# How a nanobody meets CobY: a study in side-chain changes

The target is the predicted adenosylcobinamide-phosphate guanylyltransferase CobY, from the TACK group of archaea.

Target sequence: MNVIIMAGGRGSRLGYLEKPLVEVCGRPMVDGVLRAAAAVEEPILCTSPFVPNVERLYCGSLRCVRGSGDYVSDLGTALEAVGVPALVLPADMPFLDHGIRELRRFVDMALESRAQVITLNVCRHGRCYQPGVSVFRMPSGEWEDIHILWRAALMDVDDPGDLEEARGYCGITEEGRPEG

Starting nanobody, numbered sequentially from its first residue: EVQLQASGGGFVQPGGSLRLSCAASGYTDRILGYGWFRQAPGKEREFVSAIRLLLGPSTYYADSVKGRFTISRDNSKNTVYLQMNSLRAEDTATYYCAPRGPGVRSSTTGGLDYWGQGTQVTVSS

Computed backbone of the complex, before any changes:
């Protein structure tokens, strides 16, 4: 199973920051995703000209595929360079390394599906969203949604409100959970 | 957030035609594709057609509609169309459009899909 992390976005909702490097609980958000990905397979990092510091910090030790910064075309380029089956992850799930069991279960269900593209949906208070976690068994074909109840480990950070919420979990982690 | 609105339904005789529209608004830059689905009363929602944008545009159809239905997209308007020809009574349903991609949110409890309101198609003599 190939693993691709989509880290080349512009971060416009967070004021032009390199979003993967935004810190939550004393580390870049991408570090939680990298640790979770490594539990499956050494990841390949999809970057762009908009994330020069991501490239400087990570592409010396990880394989990187540079895209344009346009998500749809960059995902296509990464899938062509890497091949299927591939697990695609976003770079903005700061606590995904606390959700490795959920991630592995999703991958297992996805590999047993008859569909070609399997997408994680995370559901909270009767509402669901797609954080950008997908298994591509084929680059095209029928798609399927898998639904999981929300846990803090599965949150993504898209805007300042999400960031404030994410940082609220740092105290709980320090008080009640192993450091990780 | 992505918002979708399906429209263009109506009442038509067997053999007739209708064109459905699905307008998308909001954060559409991560949409990887659009799908049309339908649900008749008392039946489960079923796939009708999809257009996928990844690795160049491609179209997909359920076997029951191949050769009769055509999906298309107008990039300038963020609008997807379903041209339905040679309509049959079994095509009677509420038709929904749904996006696919990261950051897509659902507003439906239990459905977990981002469907919006559907549009009714009724085919009857």
């Amino acid at each position: 199973m190939n693993v691709i992390i989509m880290a080349g976005g512009r971060g416009s909702r967070l004021g032009y920051l390199e979003k993967p490097l935004v810190e939550v609980c004393g580390r870049p958000m991408v570090d939680g995703v990298l640790r979770a990905a490594a539990a499956v397979e050494e990841p390949i990092l999809c970057t762009s000209p908009f994330v020069p510091n991501v490239e400087r910090l990570y592409c010396g030790s990880l394989r990187c595929v540079r895209g344009s910064g346009d998500y749809v075309s960059d995902l296509g380029t990464a899938l062509e360079a890497v091949g299927v089956p591939a697990l695609v992850l976003p770079a903005d799930m700061p606590f995904l390394d606390h959700g490795i069991r959920e991630l592995r279960r999703f991958v297992d269900m996805a590999l047993e599906s008859r569909a070609q593209v399997i997408t994680l949906n995370v559901c909270r208070h009767g509402r669901c969203y797609q954080p950008g976690v997908s298994v591509f068994r084929m680059p095209s074909g029928e798609w399927e949604d898998i639904h999981i109840l929300w846990r803090a480990a599965l949150m993504d950070v898209d805007d300042p409100g999400d960031l404030e919420e994410a940082r609220g979990y740092c105290g709980i982690t320090e008080e009640g959970r192993p450091e990780g | 957030e992505v918002q979708l609105q399906a429209s263009g339904g109506g009442f038509v005789q067997p053999g007739g035609s209708l064109r459905l529209s699905c307008a998308a608004s909001g954060y559409t830059d991560r949409i990887l594709g659009y799908g049309w689905f339908r649900q008749a009363p008392g039946k489960e929602r079923e796939f009708v057609s999809a257009i996928r944008l990844l690795l160049g545009p491609s179209t997909y159809y359920a076997d029951s509609v191949k050769g009769r239905f055509t999906i298309s997209r107008d990039n300038s308007k963020n609008t997807v169309y379903l041209q339905m020809n040679s309509l049959r009574a079994e095509d009677t349903a509420t038709y929904y459009c749904a996006p696919r991609g990261p950051g897509v949110r659902s507003s439906t409890t239990g459905g977990l899909d981002y469907w919006g309101q559907g549009t009714q198609v009724t085919v009857s003599s």

All structures and binding outcomes described here were computed, not measured.

## Y27W, Y34V, L55E and G101D

The first candidate carried four changes. In CDR1, Tyr27 packed on the target's Arg13 and Tyr34 lightly touched its Trp143. In CDR2, Leu55 lay against the target's Gly76 and Glu80. In CDR3, the backbone of Gly101 hydrogen-bonded to the target's Gln130.

Together, these changes were predicted to make binding much weaker, so the starting design remained the current lead. The model gave no dependable placement, and the new contacts are unknown. One plausible contributor is L55E, which would set a negative charge beside the target's Glu80, but the four changes cannot be separated.

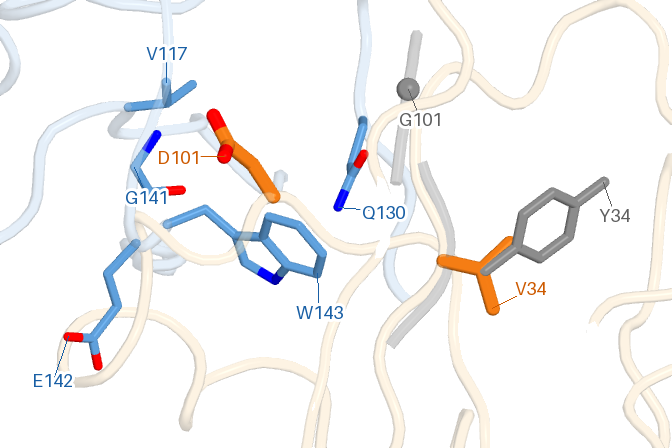
Y34V and G101D, with the variant laid onto the earlier design's pose (old side chains gray, new ones orange, target residues blue), near the target's Gln130, Gly141 and Trp143. The close-ups each come from a single predicted structure, whose polar contacts are dashed; the text follows the consensus of the predictions, so the two can differ.

## R52E, G101Q and G111R

Arg52, in CDR2, used its side chain to hydrogen-bond to the backbone of the target's Pro139 and Gly141, and packed on Ser140 and Trp143. Gly101 again supplied its backbone hydrogen bond to Gln130. Gly111, also in CDR3, had no steady contact.

After these changes, the binder was predicted to hold the target more loosely than the current lead, which was kept. Glu52 still packed on Ser140 and Trp143 but lost both hydrogen bonds. Gln101 only grazed Gln130 and Trp143, and Arg111 touched nothing steadily. Elsewhere, Arg100 and Arg105 lost their salt bridges with the target's Asp145 and Asp158. Glu52 may suffer because this stretch of the target already carries acidic residues, Glu142 and Glu144.

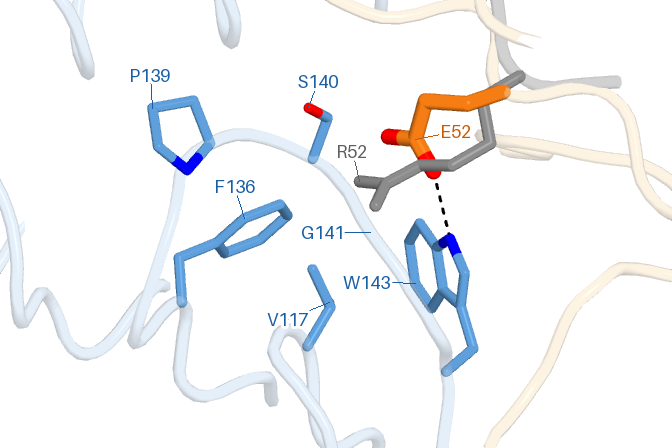
R52E beside the target's Pro139, Ser140, Gly141 and Trp143.

## Y34F and S106A

Tyr34 made its light contact with the target's Trp143. Ser106, in CDR3, was joined to the target's Cys128 by a hydrogen bond between the two backbones.

The pair was expected to lower affinity for the target, and neither change was carried forward. Phe34 had no steady contact, and Ala106 merely brushed Cys128, its backbone hydrogen bond gone. That loss fits the weaker prediction, although the contacts do not show why so small a side-chain change should disturb the backbone.

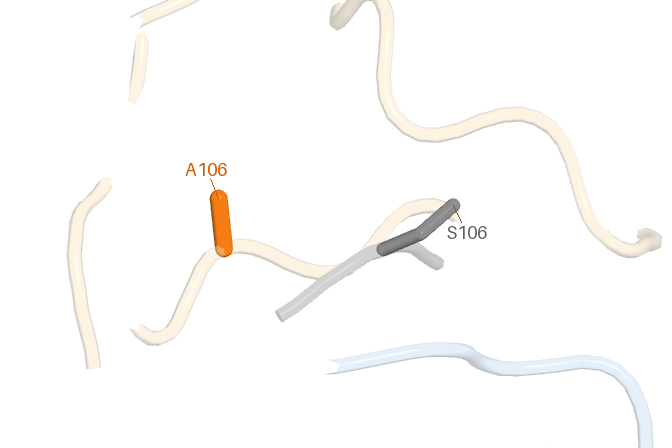
S106A, with the old binder laid onto the new pose; no target residue is close enough to be drawn.

## Y27E, R30L and L54D

Here Tyr27 packed on the target's Arg13, and Arg30, also in CDR1, packed on Tyr71 while lying near the like-charged Lys19. Leu54, in CDR2, sat in a largely apolar site formed by the target's Val72, Leu75, Gly76 and Phe136.

The computed verdict was severely reduced binding, and the lead stood. No reliable pose emerged, so the replacement contacts cannot be described. L54D is a reasonable suspect, since it would place a charge among apolar side chains, but it was not tested alone.

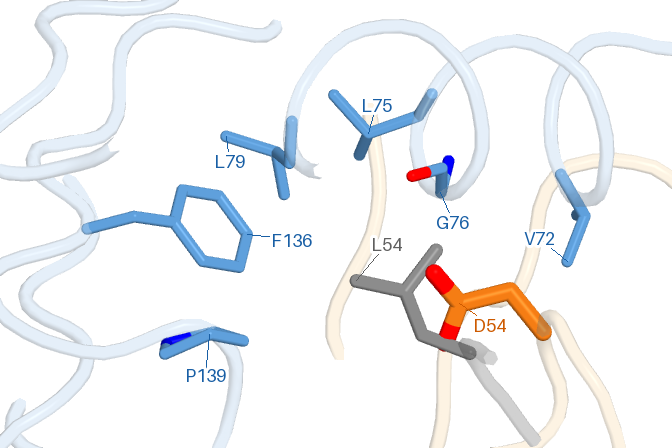
L54D at the target's Val72, Leu75, Gly76 and Phe136.

## G33Q and R52F

Gly33, in CDR1, had no steady contact with the target. Arg52 made its two side-chain hydrogen bonds to the backbone of Pro139 and Gly141 and packed on Ser140 and Trp143.

Modelling placed this candidate far above the current lead, and both changes were carried forward. Gln33 now packed on the target's Trp143, as did Phe52, which also kept Ser140 but gave up the hydrogen bonds. Elsewhere, Thr108 gained a backbone-to-backbone hydrogen bond with Gly126, while Arg105 lost its salt bridge with Asp158. The likely gain is fuller contact with the aromatic Trp143, though the two changes cannot be credited separately.

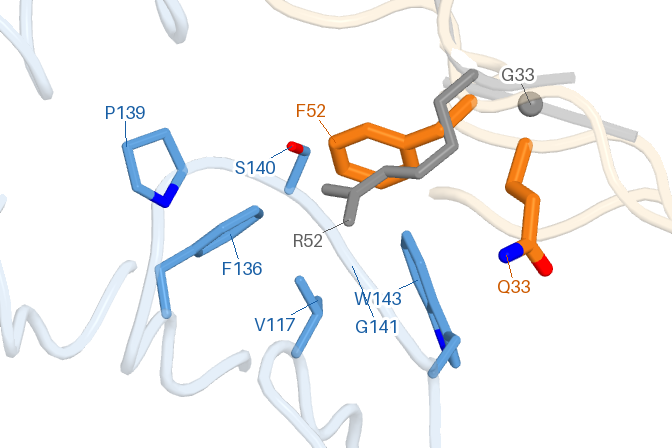
G33Q and R52F around the target's Ser140, Gly141 and Trp143.

## R30W, L32M, S58L and G101A

In the new lead, Arg30 packed on the target's Tyr71, and Leu32, its CDR1 neighbor, packed on Tyr71, Val72, Leu75 and Trp143. Ser58, in CDR2, lightly touched Ser140. Gly101 kept its backbone hydrogen bond to Gln130.

In the computational screen, this combination was predicted to weaken binding greatly, and the lead was unchanged. With no trustworthy pose, there are no new contacts to read. R30W removes a positive charge and adds bulk, which may matter, but any of the four changes could be responsible.

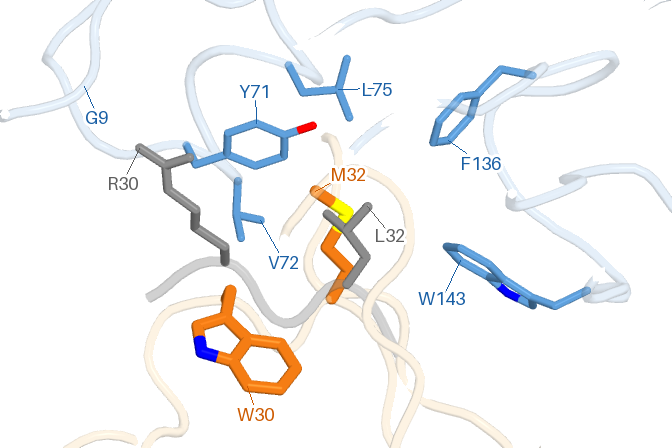
R30W and L32M near the target's Tyr71, Val72, Leu75 and Trp143.

## R30W, L32M, S106R and S107R

The same two CDR1 changes returned, replacing Arg30 on Tyr71 and Leu32 on Tyr71, Val72, Leu75 and Trp143. They were joined by two in CDR3: Ser106, with its backbone hydrogen bond to Cys128, and Ser107, which lightly touched Gly126 and Arg127.

These changes were predicted to make binding far weaker, and none was kept. Again, the model offered no confident placement. R30W and L32M are common to both this candidate and the previous one, which is consistent with that pair being harmful but does not prove it.

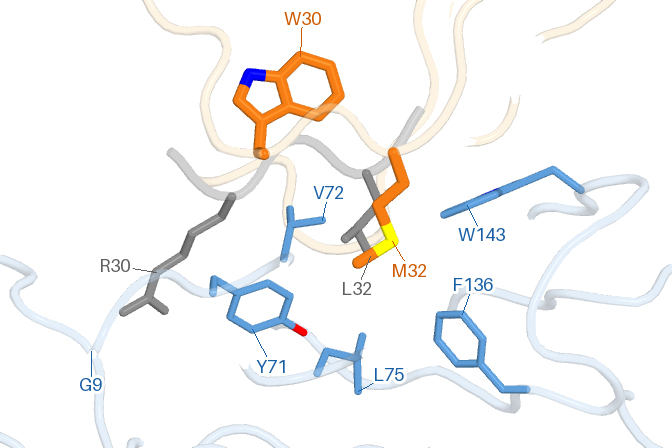
R30W and L32M, as combined with S106R and S107R, near the target's Tyr71, Val72, Leu75 and Trp143.

## I31F, G103Y and S107R

Ile31, in CDR1, lightly touched the target's Val72. Gly103, in CDR3, shared a backbone-to-backbone hydrogen bond with Gln130, and Ser107 brushed Gly126 and Arg127.

After these changes, the binder was predicted to grip the target more loosely than the lead, which stayed in place. The pose shifted. Arg107 formed salt bridges with the target's Asp156 and Asp162, although it also lay near the like-charged Arg124. Tyr103 hydrogen-bonded to Asp92 and Asp158, but the Gly103 backbone bond disappeared, and Leu32 lost Tyr71. The bulk of Tyr103 may have disturbed the backbone pairing, at a cost the new polar contacts did not repay.

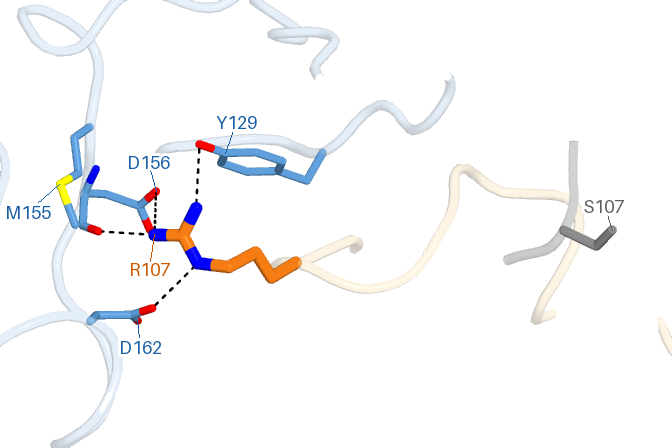
S107R, with the old binder laid onto the new pose, near the target's Tyr129, Asp156 and Asp162.

## L54V, T108L and T109D

Leu54 packed on the target's Val72, Leu75, Gly76, Phe136 and Pro139. Thr108, in CDR3, packed on Gly126 and Cys128 and shared a backbone hydrogen bond with Gly126. Its neighbor Thr109 had no steady contact.

The trio was expected to raise affinity for the target, and all three changes entered the lead. Val54 touched its surroundings more lightly and no longer reached Phe136. Leu108 kept the earlier contacts and added His147, while Asp109 remained without contact. Tyr27 lost its packing on Arg13. The larger apolar surface of Leu108 may have helped; the contacts at position 54 do not account for the gain.

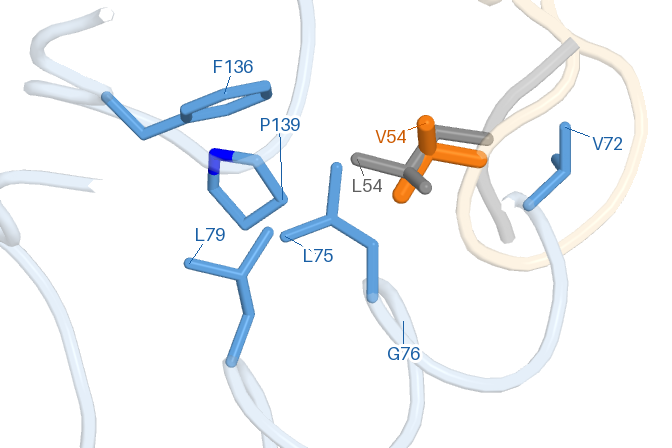
L54V at the target's Val72, Leu75, Gly76, Phe136 and Pro139.

## V54F, S107D, L108R and D113R

Val54 lightly touched Val72, Leu75, Gly76, Leu79 and Pro139 on the target. Ser107 brushed Gly126. Leu108 held Gly126 through its backbone and packed on Gly126, Cys128 and His147. Asp113, in CDR3, made no steady contact.

The predicted verdict was sharply reduced binding, and the lead was retained. Phe54 packed more extensively, including on Phe136, yet Arg108 kept only Cys128 and lost the backbone bond to Gly126. Asp107 still just brushed Gly126, and Arg113 touched nothing. Replacing apolar Leu108 with a charged residue is a likely contributor, not an isolated cause.

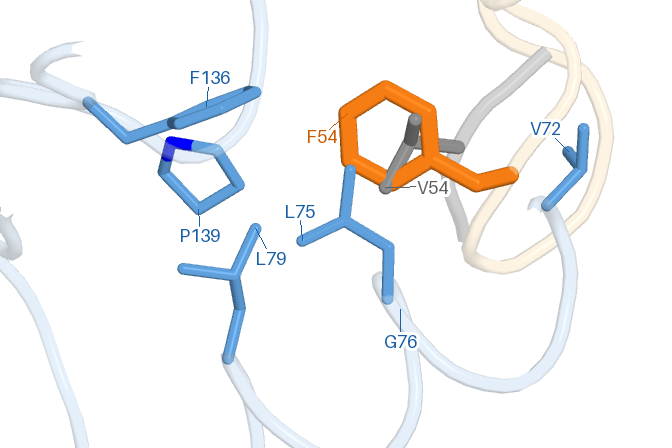
V54F at the target's Val72, Gly76, Leu79, Phe136 and Pro139.

## Q33M, S58A and R105Y

Gln33 packed on the target's Trp143, and Ser58 lightly touched Ser140. Arg105, in CDR3, packed on Tyr129.

Scoring placed this candidate below the current lead, so the predicted loss left the lead intact. Met33 still packed on Trp143, and Ala58 still grazed Ser140. Tyr105 packed on both Arg127 and Tyr129, and the binder's Glu1 even gained a salt bridge with Arg127. These contacts do not explain the decline.

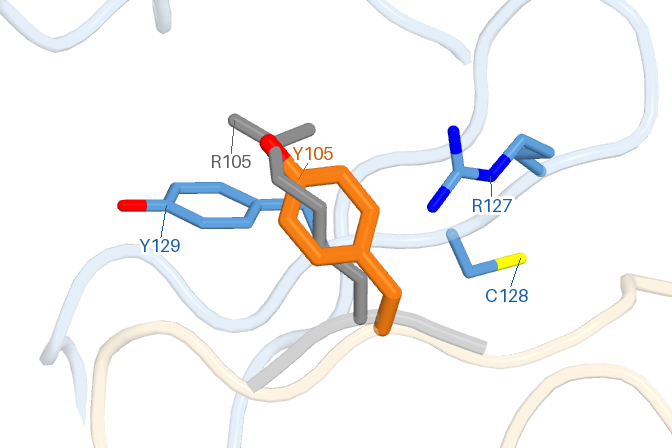
R105Y beside the target's Arg127, Cys128 and Tyr129.

## L55Y, R105Y and S106K

Leu55 packed on the target's Gly76, Glu80 and Pro139; Arg105 packed on Tyr129; and Ser106 kept its backbone pairing with Cys128.

In the computational screen, these changes were predicted to weaken binding severely, and they were dropped. Tyr55 packed on Leu79, Glu80 and Pro139. Lys106 formed salt bridges with the target's Asp156 and Asp158, and Tyr105 paired through its backbone with Gln130. However, the backbone pairings of Gly103 and Val104 with Gln130, of Ser106 with Cys128 and of Leu108 with Gly126 were lost. The rearranged CDR3 backbone probably cost more than the new charge pairs returned.

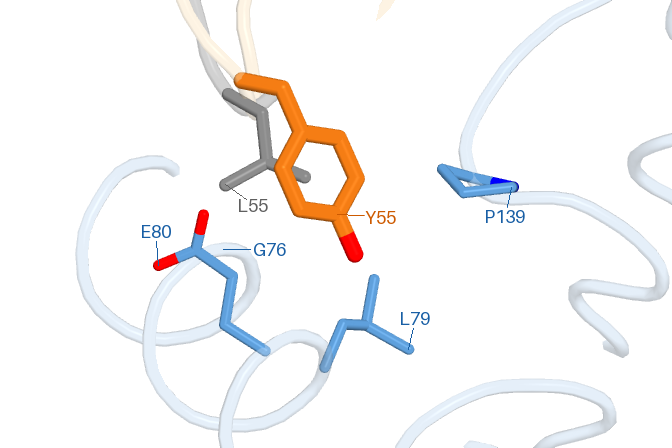
L55Y beside the target's Gly76, Leu79, Glu80 and Pro139.

## Q33M and S58L

Gln33 packed on the target's Trp143, and Ser58 lightly touched Ser140, as before.

The two changes were predicted to make binding weaker, and the lead did not move. Met33 retained Trp143, and Leu58 now packed on Ser140. Elsewhere, Leu32 lost Val72 and Leu108 lost its backbone hydrogen bond with Gly126. Those losses fit the result, but how they arose is unclear. Both candidates with Q33M fell short, each time with Ser58 also altered.

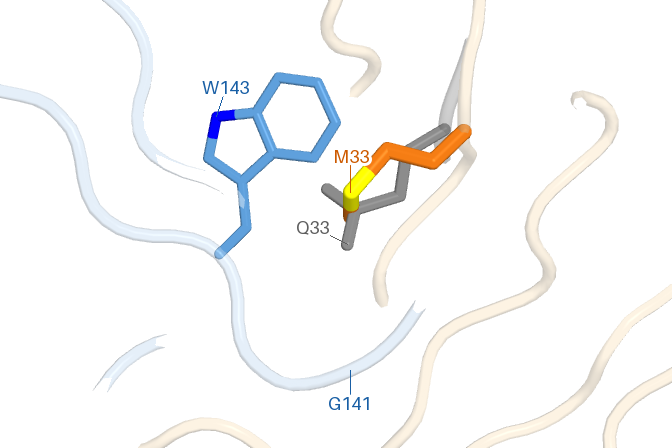
Q33M beside the target's Gly141 and Trp143.

## R105K and L108V

Arg105 packed on the target's Tyr129. Leu108 packed on Gly126, Cys128 and His147, with its backbone bonded to that of Gly126.

After this pair of changes, the binder was predicted to hold on about as tightly as the current lead, which was therefore kept. Lys105 only lightly touched Cys128 and Tyr129. Val108 preserved the backbone bond and packed on Cys123, Gly126, Arg127 and Cys128, giving up His147. Both substitutions conserved the essential character, positive at 105 and apolar at 108, which may be why little changed.

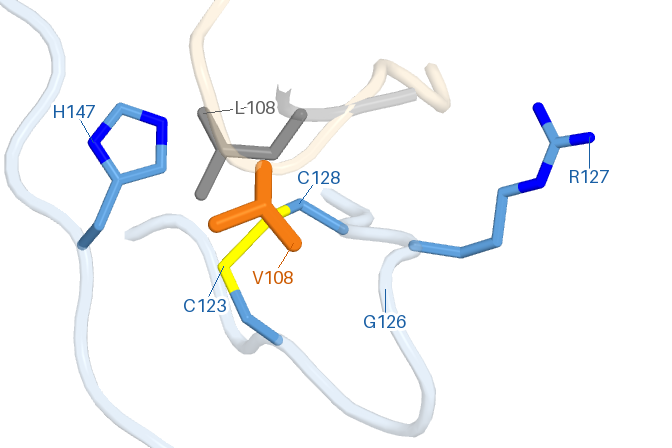
L108V near the target's Cys123, Gly126, Cys128 and His147.

## V54Y and S106Q

Val54 made light contact with the target's Val72, Leu75, Gly76, Leu79 and Pro139. Ser106 was paired through its backbone with Cys128.

The changes were expected to lower affinity for the target, and neither was adopted. Tyr54 packed on Val72, Leu75, Gly76, Leu79 and Phe136, and its side chain hydrogen-bonded to the backbone of Pro139. Gln106 kept the Cys128 pairing. Meanwhile, Phe52 lost Val117, and Leu55 lost Gly76 and Glu80. The larger Tyr54 may have displaced its CDR2 neighbors, gaining contacts at their expense.

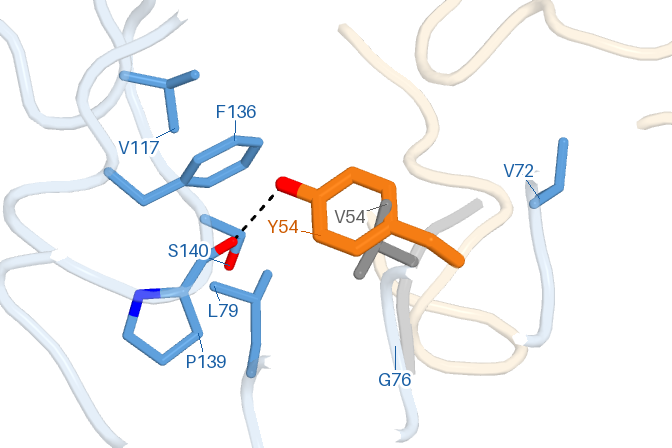
V54Y near the target's Val72, Gly76, Phe136 and Pro139.

## F52N, V104I, S106Y and D113A

Phe52 packed on the target's Val117, Ser140, Gly141 and Trp143. Val104, in CDR3, paired through its backbone with Gln130, as Ser106 did with Cys128. Asp113 had no steady contact.

The predicted verdict was improved binding, and all four changes were carried forward. Asn52 still packed on Trp143, and its side chain hydrogen-bonded to the backbone of Gly141. Ile104 kept its pairing and also packed on Gln130. Tyr106 kept its own pairing, packed on Cys128 and hydrogen-bonded to Asn121 and His147. Ala113 made no contact, and Leu32 lost Val72. The added polar contacts of Asn52 and Tyr106 probably helped, but their shares are unknown.

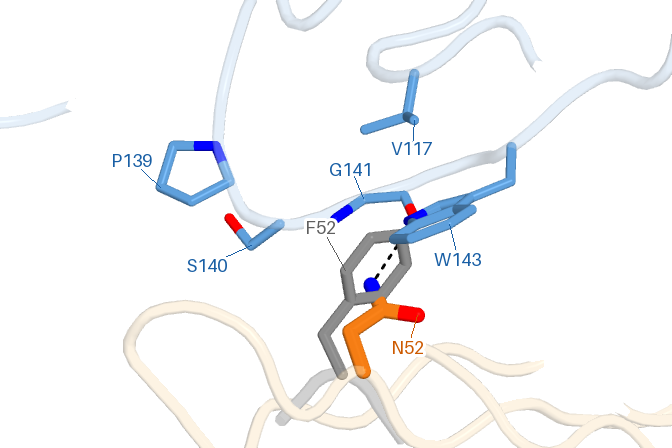
F52N near the target's Ser140, Gly141 and Trp143.

## P99M, G101F and G103R

All three positions lie in CDR3. Pro99 lightly touched the target's Gln130, while Gly101 and Gly103 both hydrogen-bonded to it through their backbones.

Scoring placed this candidate far below the lead, a large predicted loss, and the changes were rejected. No confident pose was available to show what replaced the old contacts. Large side chains at two glycines may not fit so close to the target, though P99M could also have contributed.

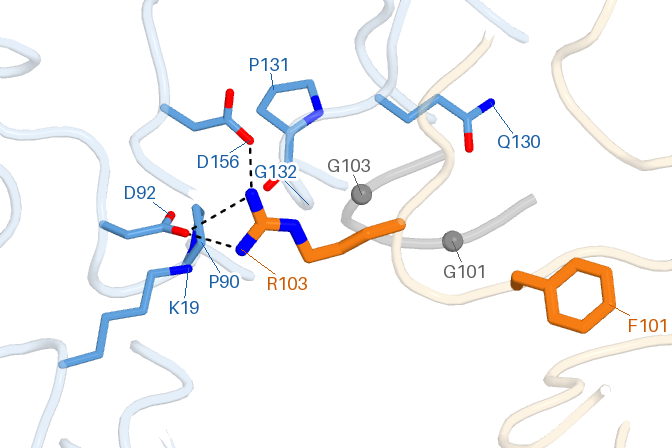
G101F and G103R near the target's Gln130, Pro131 and Gly132.

## The best design overall

The best candidate was the one that introduced F52N, V104I, S106Y and D113A. It also carries G33Q, L54V, T108L and T109D, and its predicted binding is far stronger than that of the starting design.

Final nanobody sequence: EVQLQASGGGFVQPGGSLRLSCAASGYTDRILQYGWFRQAPGKEREFVSAINLVLGPSTYYADSVKGRFTISRDNSKNTVYLQMNSLRAEDTATYYCAPRGPGIRYSLDGGLAYWGQGTQVTVSS

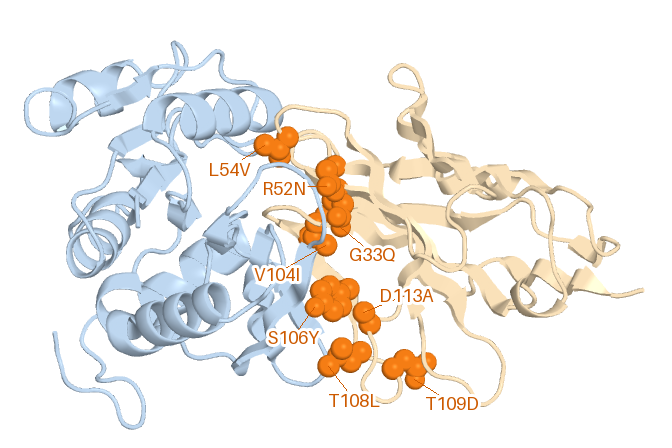
The whole final complex, with the target pale blue, the binder pale orange and the side chains that differ from the start as orange spheres.

## What this target wants from a binder

The predictions favor a CDR3 that pairs with the target's backbone from Gly126 to Gln130. Binder positions 101 and 103 are best left as glycine: every replacement tried there fell in a losing combination. Position 104 suits Val or Ile, and 106 suits Tyr, which can add polar contacts with Asn121 and His147. Position 108 should be apolar; Leu and Val looked equivalent when Val was paired with R105K.

Around the target's Trp143, Gln at 33 and Asn at 52 are favored. Phe at 52 also accompanied a large gain, while Glu accompanied a loss. Arg100, never varied, pairs with Asp145 in the final model. At 105 a positive residue is favored, since both candidates with Tyr lost.

Near Val72, Leu75 and Gly76, a modest apolar residue is favored at 54: Asp, Phe and Tyr all appeared in losing sets. Leu is the safer choice at 55, and Arg at 30.

Two cautions follow. Avoid acidic side chains facing the target's acidic stretches, and do not trade backbone pairing for new side-chain contacts. Because most changes were tested together, these are preferences to test, not rules.